Target, the 60S ribosome subunit biogenesis protein NIP7 pre-PUA domain-containing protein: MKRIKSRDVYAMLEYYGIKKRINAIFFVTEGGKVFMIPEYIDIPAKIYSVGLCIGKIEKEGFRFTIEGAQIFYNLATKQILELNDEQLYDWVRGINTKVNVKDGYYILKYKDDIVGGGKVKNGVLWNFVKKNRRIKKL

Starting antibody Fv: VH: EVQLLQSGAELVRPGALVKLSCKASGFIYTNYTIHWVKQRPEQGLEWFGWISMLNGAVIYDPKFQGKASITADTSSNTAYLQLSSLTSEDTAVYYCAGRDRKNPGKVYWGQGTSVTVSS VL: DVLMTQTPLSLPVSLGDQASISCRSSQSLLHIFGIYAIEWYLQKPGQSPKLLIYKVSKLASGVPDRFSGSGSGTDFTLKISRVEAEDLGVYYCFQRDFVPGTFGGGTKLEIK

The site centred on two stretches of the target, Lys20 to Ile25 and Pro38 to Ile43, both mostly loop. Antibody residues carry a VH or VL label here, unlabelled residues belong to the target, and numbering is sequential along each chain. All structures and binding changes were computational predictions, and none was measured experimentally.

In the starting model, Glu39 formed salt bridges with VH Arg99 and VL Arg96 and hydrogen bonds with VH Thr33 and VH His35. Both chains met Tyr40, and Asp42 paired with VL Lys55. Along the other stretch, the CDR-L3 backbone hydrogen-bonded to Arg21 and Asn23, while VH Trp50 lay against Ile25.

## Candidate 1: VH position 104

VH P104L, in CDR-H3, was predicted to improve binding and became the reference, the design on which further replacements were made and judged. The leucine rested against Tyr40 as the proline had, while contacts were lost between VH Ala57 and Ile25 and between VL Phe33 and Ile43. The contacts did not explain the gain, though removing proline may have let the loop settle more comfortably.

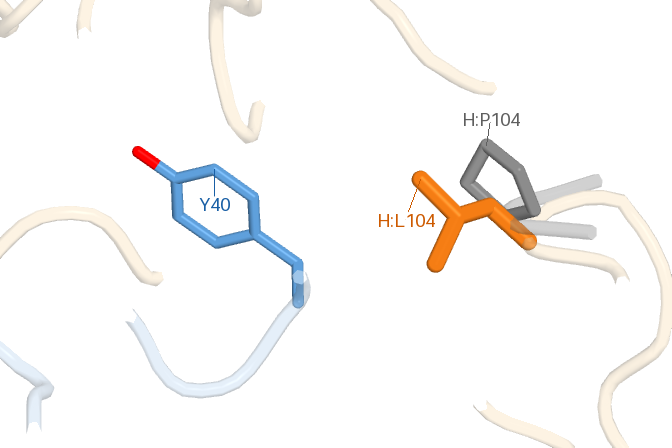
VH P104L beside Tyr40, with the old side chain in gray, the new one in orange and the target in blue. The close-ups each come from a single predicted structure, whose polar contacts are dashed; the discussion ignores those that don't recur across predictions.

## Candidate 2: VL positions 30 and 99

VL L30T with VL V99T was expected to reduce affinity sharply, and the pair was dropped. In the reference, VL Leu30 of CDR-L1 touched Ile22, while VL Val99 of CDR-L3 lay against Arg21 and Asn23 and shared a backbone hydrogen bond with Arg21. The candidate could not be placed reliably on the target. Polar hydroxyls may have suited these packing positions poorly, but neither replacement was tested alone.

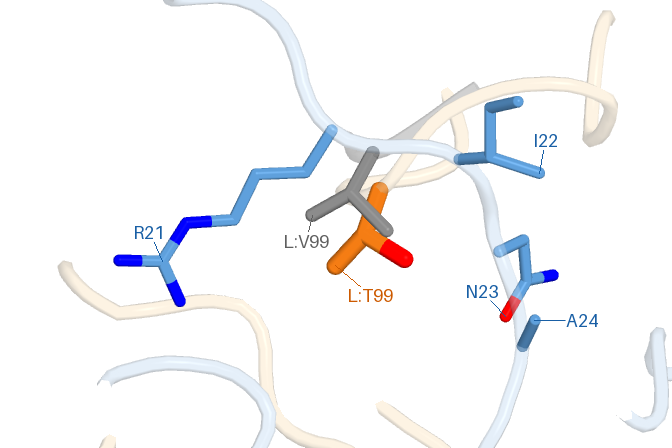
VL V99T with target residues Arg21 to Ala24.

## Candidate 3: VL positions 97 and 98

For VL D97S with VL F98D, the predicted effect was strongly negative, so the reference stood. In CDR-L3, VL Asp97 had hydrogen-bonded to Tyr40 and the Asn23 backbone, and VL Phe98 had covered Ile22 and Leu75. No trustworthy arrangement emerged for the new complex. Putting a carboxylate where an aromatic ring had met two aliphatic side chains seemed the likelier problem.

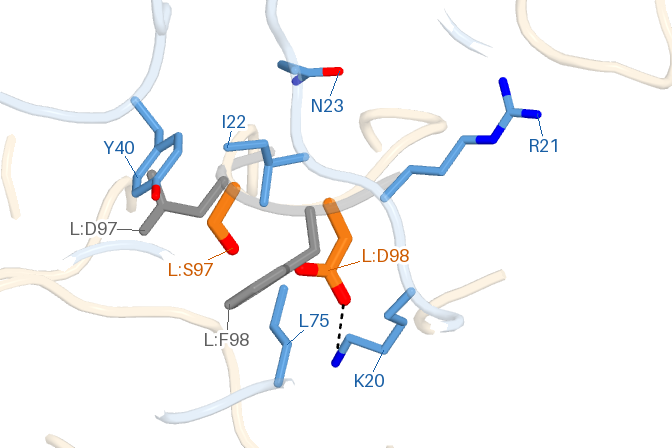
VL D97S and VL F98D near Ile22, Asn23, Tyr40 and Leu75.

## Candidate 4: VH position 104 and VL position 33

The candidate carrying VH L104Y and VL F33M was predicted to bind more weakly and was set aside. VH Leu104 had contacted Tyr40, and VL Phe33 in CDR-L1 had sat against Pro38 and Ile41. The new binding geometry was uncertain, so crowding by the tyrosine and loss of the phenylalanine's flat surface remained only possible explanations.

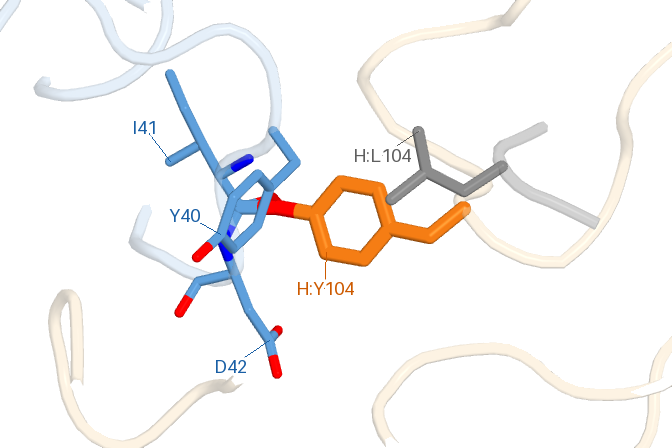
VH L104Y alongside Tyr40, Ile41 and Asp42.

## Candidate 5: VH position 55

VH N55Y, in CDR-H2, was expected to enhance affinity and was carried forward. The asparagine had made no consistent contact. The tyrosine reached Ile25, Phe27 and Ile37 on the target's strands, and its backbone hydrogen-bonded to Arg3. Elsewhere, VL Phe33 picked up Leu52. The gain probably came from laying a large ring over a hydrophobic patch that the small polar residue had left unused.

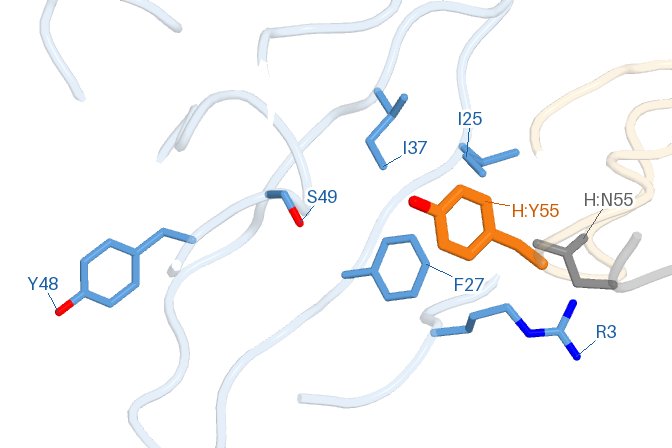
VH N55Y with Arg3, Ile25, Phe27 and Ile37.

## Candidate 6: VH positions 55 and 101

Predicted binding was reduced by VH Y55T with VH R101L, and neither was kept. The threonine preserved the backbone bond to Arg3 but gave up the hydrophobic patch. VH Arg101, in CDR-H3, had hydrogen-bonded to the backbone of Pro38, Glu39 and Ile41, whereas leucine retained only the packing against Glu39. Either loss could have accounted for the result.

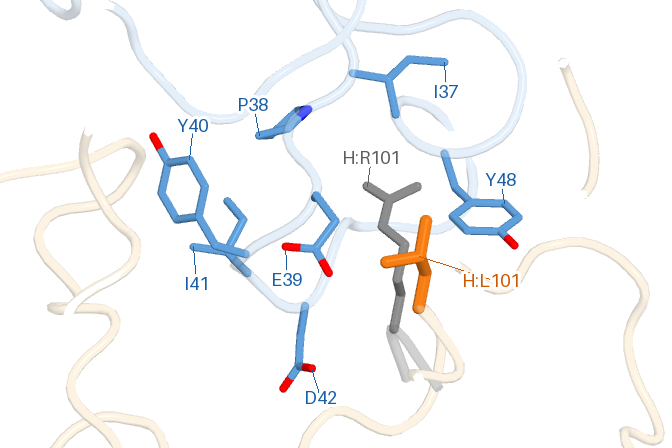
VH R101L beside Ile37 to Asp42 and Tyr48.

## Candidate 7: VL position 35

VL I35V left predicted binding essentially unchanged, and the reference kept its isoleucine. That CDR-L1 side chain had leaned on Tyr40 and Ile41, while valine, one carbon smaller, only grazed Tyr40. This packing apparently contributed little.

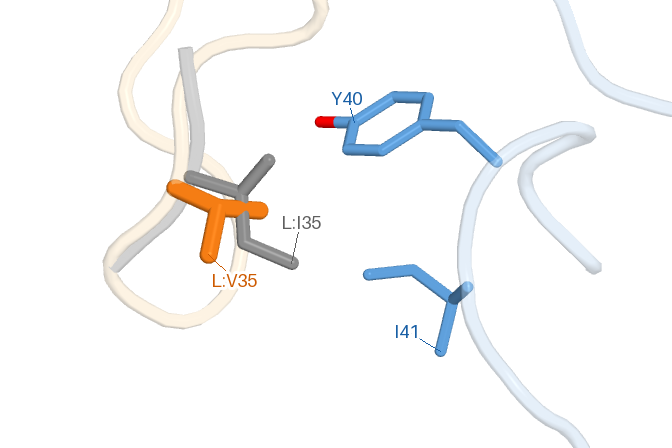
VL I35V next to Tyr40 and Ile41.

## Candidate 8: VH positions 55 and 59

Together, VH Y55M and VH I59L were predicted to impair binding and were discarded. Methionine held on to Ile25 but lost Phe27, Ile37 and the bond to Arg3, while VH residue 59, also in CDR-H2, switched from Ile25 to Ala24. New contacts elsewhere, including a bond from the VH Val58 backbone to Arg3, evidently did not compensate. Thinner coverage of the strands was a plausible cause.

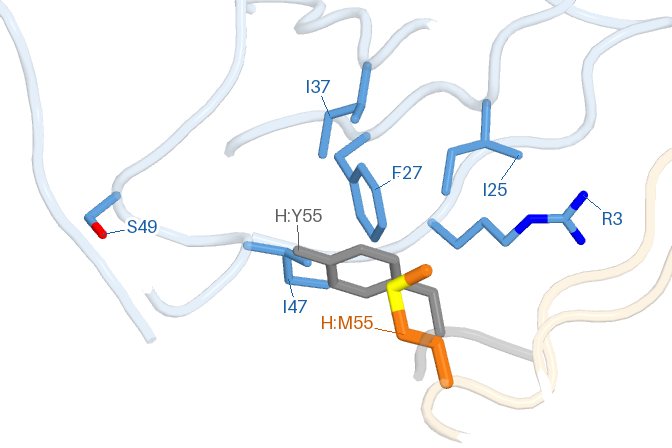
VH Y55M among Arg3, Ile25, Phe27 and Ile37.

## Candidate 9: VH positions 55 and 102

VH Y55F with VH K102L had a negative predicted effect, leaving the reference in place. Phenylalanine kept Arg3, Ile25 and Phe27 but no longer reached Ile37. In CDR-H3, VH Lys102 had only brushed Asp42, and leucine was similarly marginal against Asp42 and Ile43. Tyr40 also lost contacts with VL Ile35 and VL Asp97. The cost may have lain in the missing tyrosine hydroxyl, the missing positive charge near Asp42, or both.

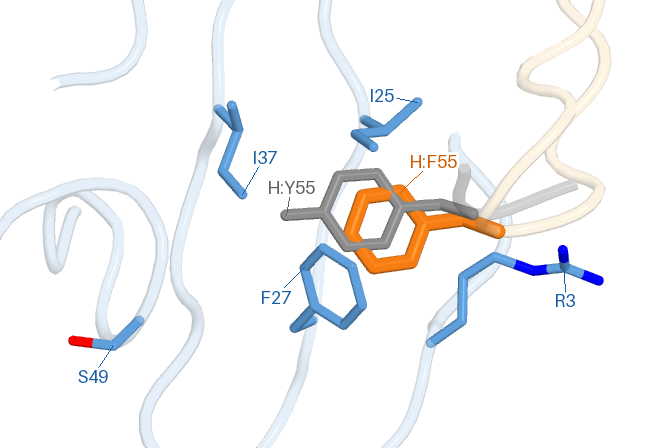
VH Y55F with Arg3, Ile25, Phe27 and Ile37.

## Candidate 10: VH positions 55 and 57

With VH Y55F and VH A57R, the antibody was predicted to bind much more weakly, and the pair went no further. VH Ala57 in CDR-H2 had fitted against Arg3 and Ile25, both also contacted by VH Tyr55. The modelled complex was too uncertain to read. Since the same phenylalanine had accompanied a smaller loss in candidate 9, suspicion fell on the arginine, which would bring bulk and like charge close to Arg3.

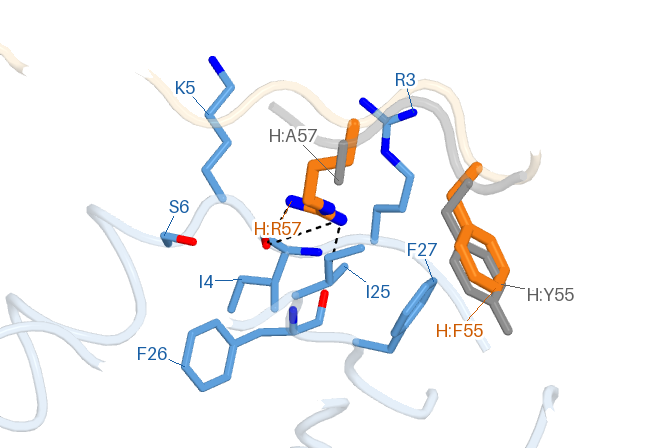
VH Y55F and VH A57R near Arg3 to Ser6 and Ile25 to Phe27.

## Candidate 11: VH positions 35 and 101

VH H35K plus VH R101H was expected to reduce affinity and was not retained. VH His35 in CDR-H1 had sat against Glu39 and hydrogen-bonded to it, but lysine scarcely reached it despite its complementary charge. Histidine at VH position 101 contacted Tyr48 and made none of the arginine's bonds to the target backbone. Geometry seemed to matter around Glu39 as well as charge.

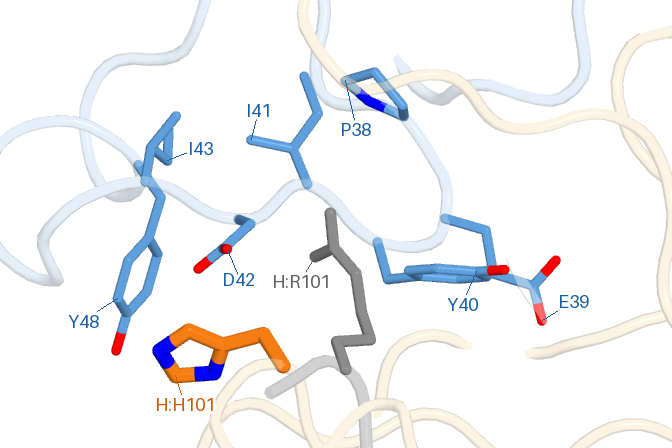
VH R101H with Pro38 to Ile43 and Tyr48.

## Candidate 12: VH position 33 and VL position 97

For VH T33S with VL D97L, the predicted effect was positive, and this became the reference. VH Thr33 in CDR-H1 had by then only skimmed Glu39, and serine made no lasting contact. VL Leu97 kept the backbone bond with Asn23 and exchanged the aspartate's hydrogen bond to Tyr40 for nonpolar contact with it.

Elsewhere, VH Arg99 regained its salt bridge with Glu39, the VH Leu104 backbone bonded to Asp42, and VL Ile32 reached Gln70, although VL Leu30 left Ile22 and VL Ile35 left Tyr40. Leucine may have been easier to bury beside Tyr40 than a carboxylate, but the credit belonged to the pair.

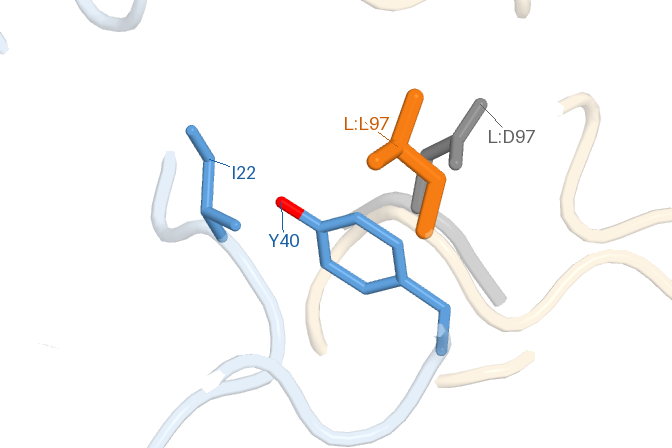
VL D97L with Ile22 and Tyr40.

## Candidate 13: VH position 101

VH R101M was predicted to impair binding, so the arginine stayed. It had hydrogen-bonded to the backbone of Pro38 and Glu39, and met Ile43 through both packing and a main-chain bond. Methionine still touched Glu39 and engaged Tyr48, but lost those bonds. This single replacement gave the clearest sign that the loop favored a guanidinium group, which can donate hydrogen bonds to backbone carbonyls as methionine's side chain cannot.

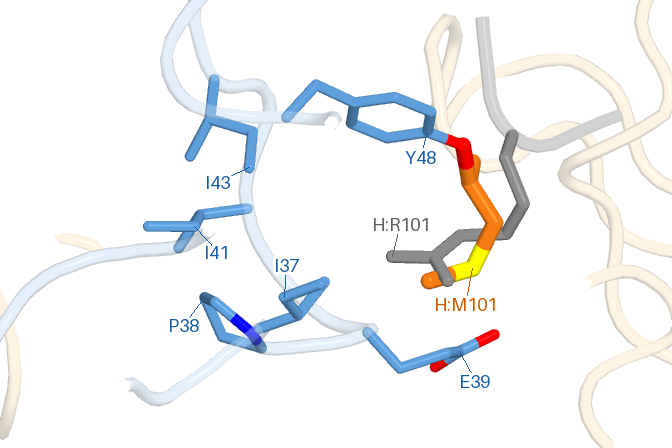
VH R101M near Pro38, Glu39, Ile43 and Tyr48.

## Candidate 14: VH position 101 and VL position 96

Combining VH R101L with VL R96L reduced predicted binding, and the reference held. VH Leu101 lay against Glu39 and Ile43 without hydrogen bonds. In CDR-L3, VL Leu96 kept the backbone bond to Asn23 but lost the salt bridge to Glu39 and the contact with Tyr40. Both leucines still touched Glu39, suggesting that nonpolar contact was a poor substitute for arginines around this acidic residue.

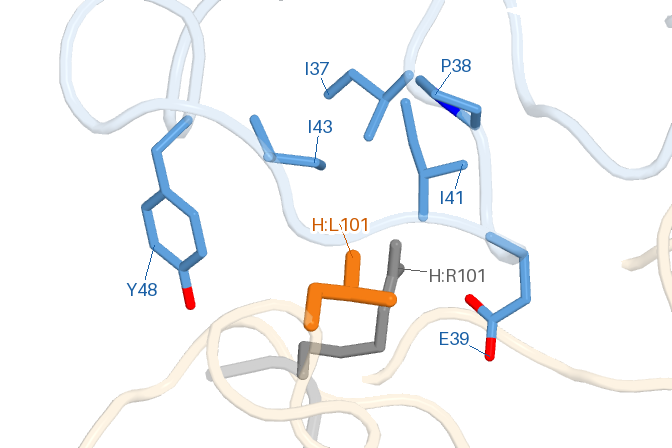
VH R101L near Pro38, Glu39, Ile43 and Tyr48.

## Candidate 15: VH position 104 and VL position 97

The VH L104F and VL L97F candidate was predicted to bind more weakly, so both leucines remained. VH Phe104 added Glu39 and Tyr40 to the leucine's contacts with Ile41 and Asp42, but lost the backbone bond to Asp42. VL Phe97 kept Asn23 and Tyr40 and gained Ile22, while VL Phe98 moved from Ile22 to Lys20. The larger rings touched more of the target, but may have disturbed the surrounding fit.

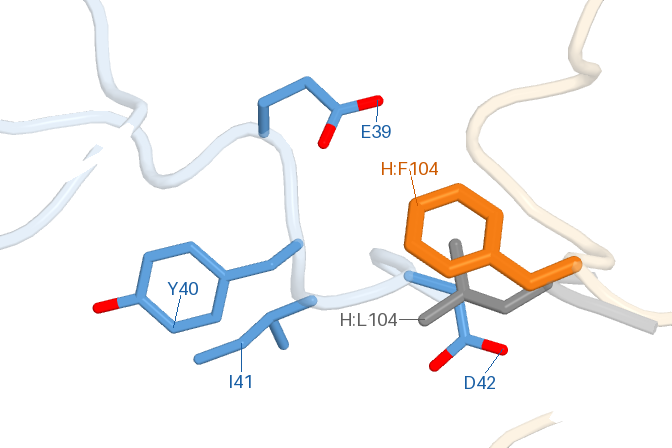
VH L104F alongside Glu39 to Asp42.

## Candidate 16: VH position 103 and VL position 101

Predicted binding improved with VH N103S and VL G101L, and both were kept. In CDR-H3, serine made only glancing contact with Asp42, as the asparagine had. In CDR-L3, leucine reached Asn23, where glycine had offered no stable contact. VH Ala57 also regained Arg3, while VH His35 and VL Arg96 lost packing against Glu39 but kept their polar bonds to it. Filling space beside Asn23 was the more obvious explanation, although the replacements were not separated.

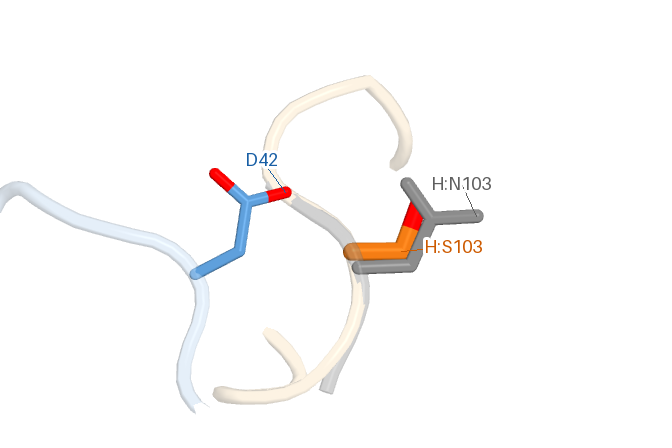
VH N103S beside Asp42.

## The resulting design

Candidate 16 was the best overall and was predicted to bind far more tightly than the starting antibody, with a confidently modelled interface. It carried T33S, N55Y, N103S and P104L in VH, and D97L and G101L in VL.

Final sequence: VH: EVQLLQSGAELVRPGALVKLSCKASGFIYTNYSIHWVKQRPEQGLEWFGWISMLYGAVIYDPKFQGKASITADTSSNTAYLQLSSLTSEDTAVYYCAGRDRKSLGKVYWGQGTSVTVSS VL: DVLMTQTPLSLPVSLGDQASISCRSSQSLLHIFGIYAIEWYLQKPGQSPKLLIYKVSKLASGVPDRFSGSGSGTDFTLKISRVEAEDLGVYYCFQRLFVPLTFGGGTKLEIK

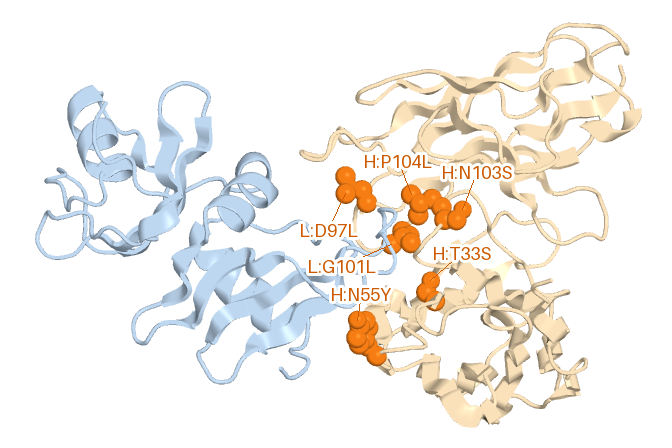
The whole final complex, with the target in pale blue, the antibody in pale orange and side chains that differ from the start as orange spheres.

## What the predictions favored

Around Glu39, the predictions favored keeping well-placed polar partners. The evidence was firmest for arginine at VH 101, bonding to the target backbone, while paired replacements also supported VH His35 and VL Arg96. The patch formed by Ile25, Phe27 and Ile37 was best served by tyrosine at VH 55, with a small alanine nearby at VH 57.

Along Tyr40 to Asp42, the preferred side chains were medium-sized and aliphatic: leucine at VH 104 and, less certainly, at VL 97. Along Lys20 to Asn23, the favored designs combined CDR-L3 backbone hydrogen bonds with nonpolar side chains, namely VL Phe98, VL Val99 and probably VL Leu101.

The predictions argued against removing the arginines around Glu39. On evidence from paired replacements only, they also disfavored substitutes for VH Tyr55, polar residues at VL 30, 98 and 99, a bulky positive residue beside Arg3, and aromatic rings at VH 104 or VL 97, even where those rings added contacts.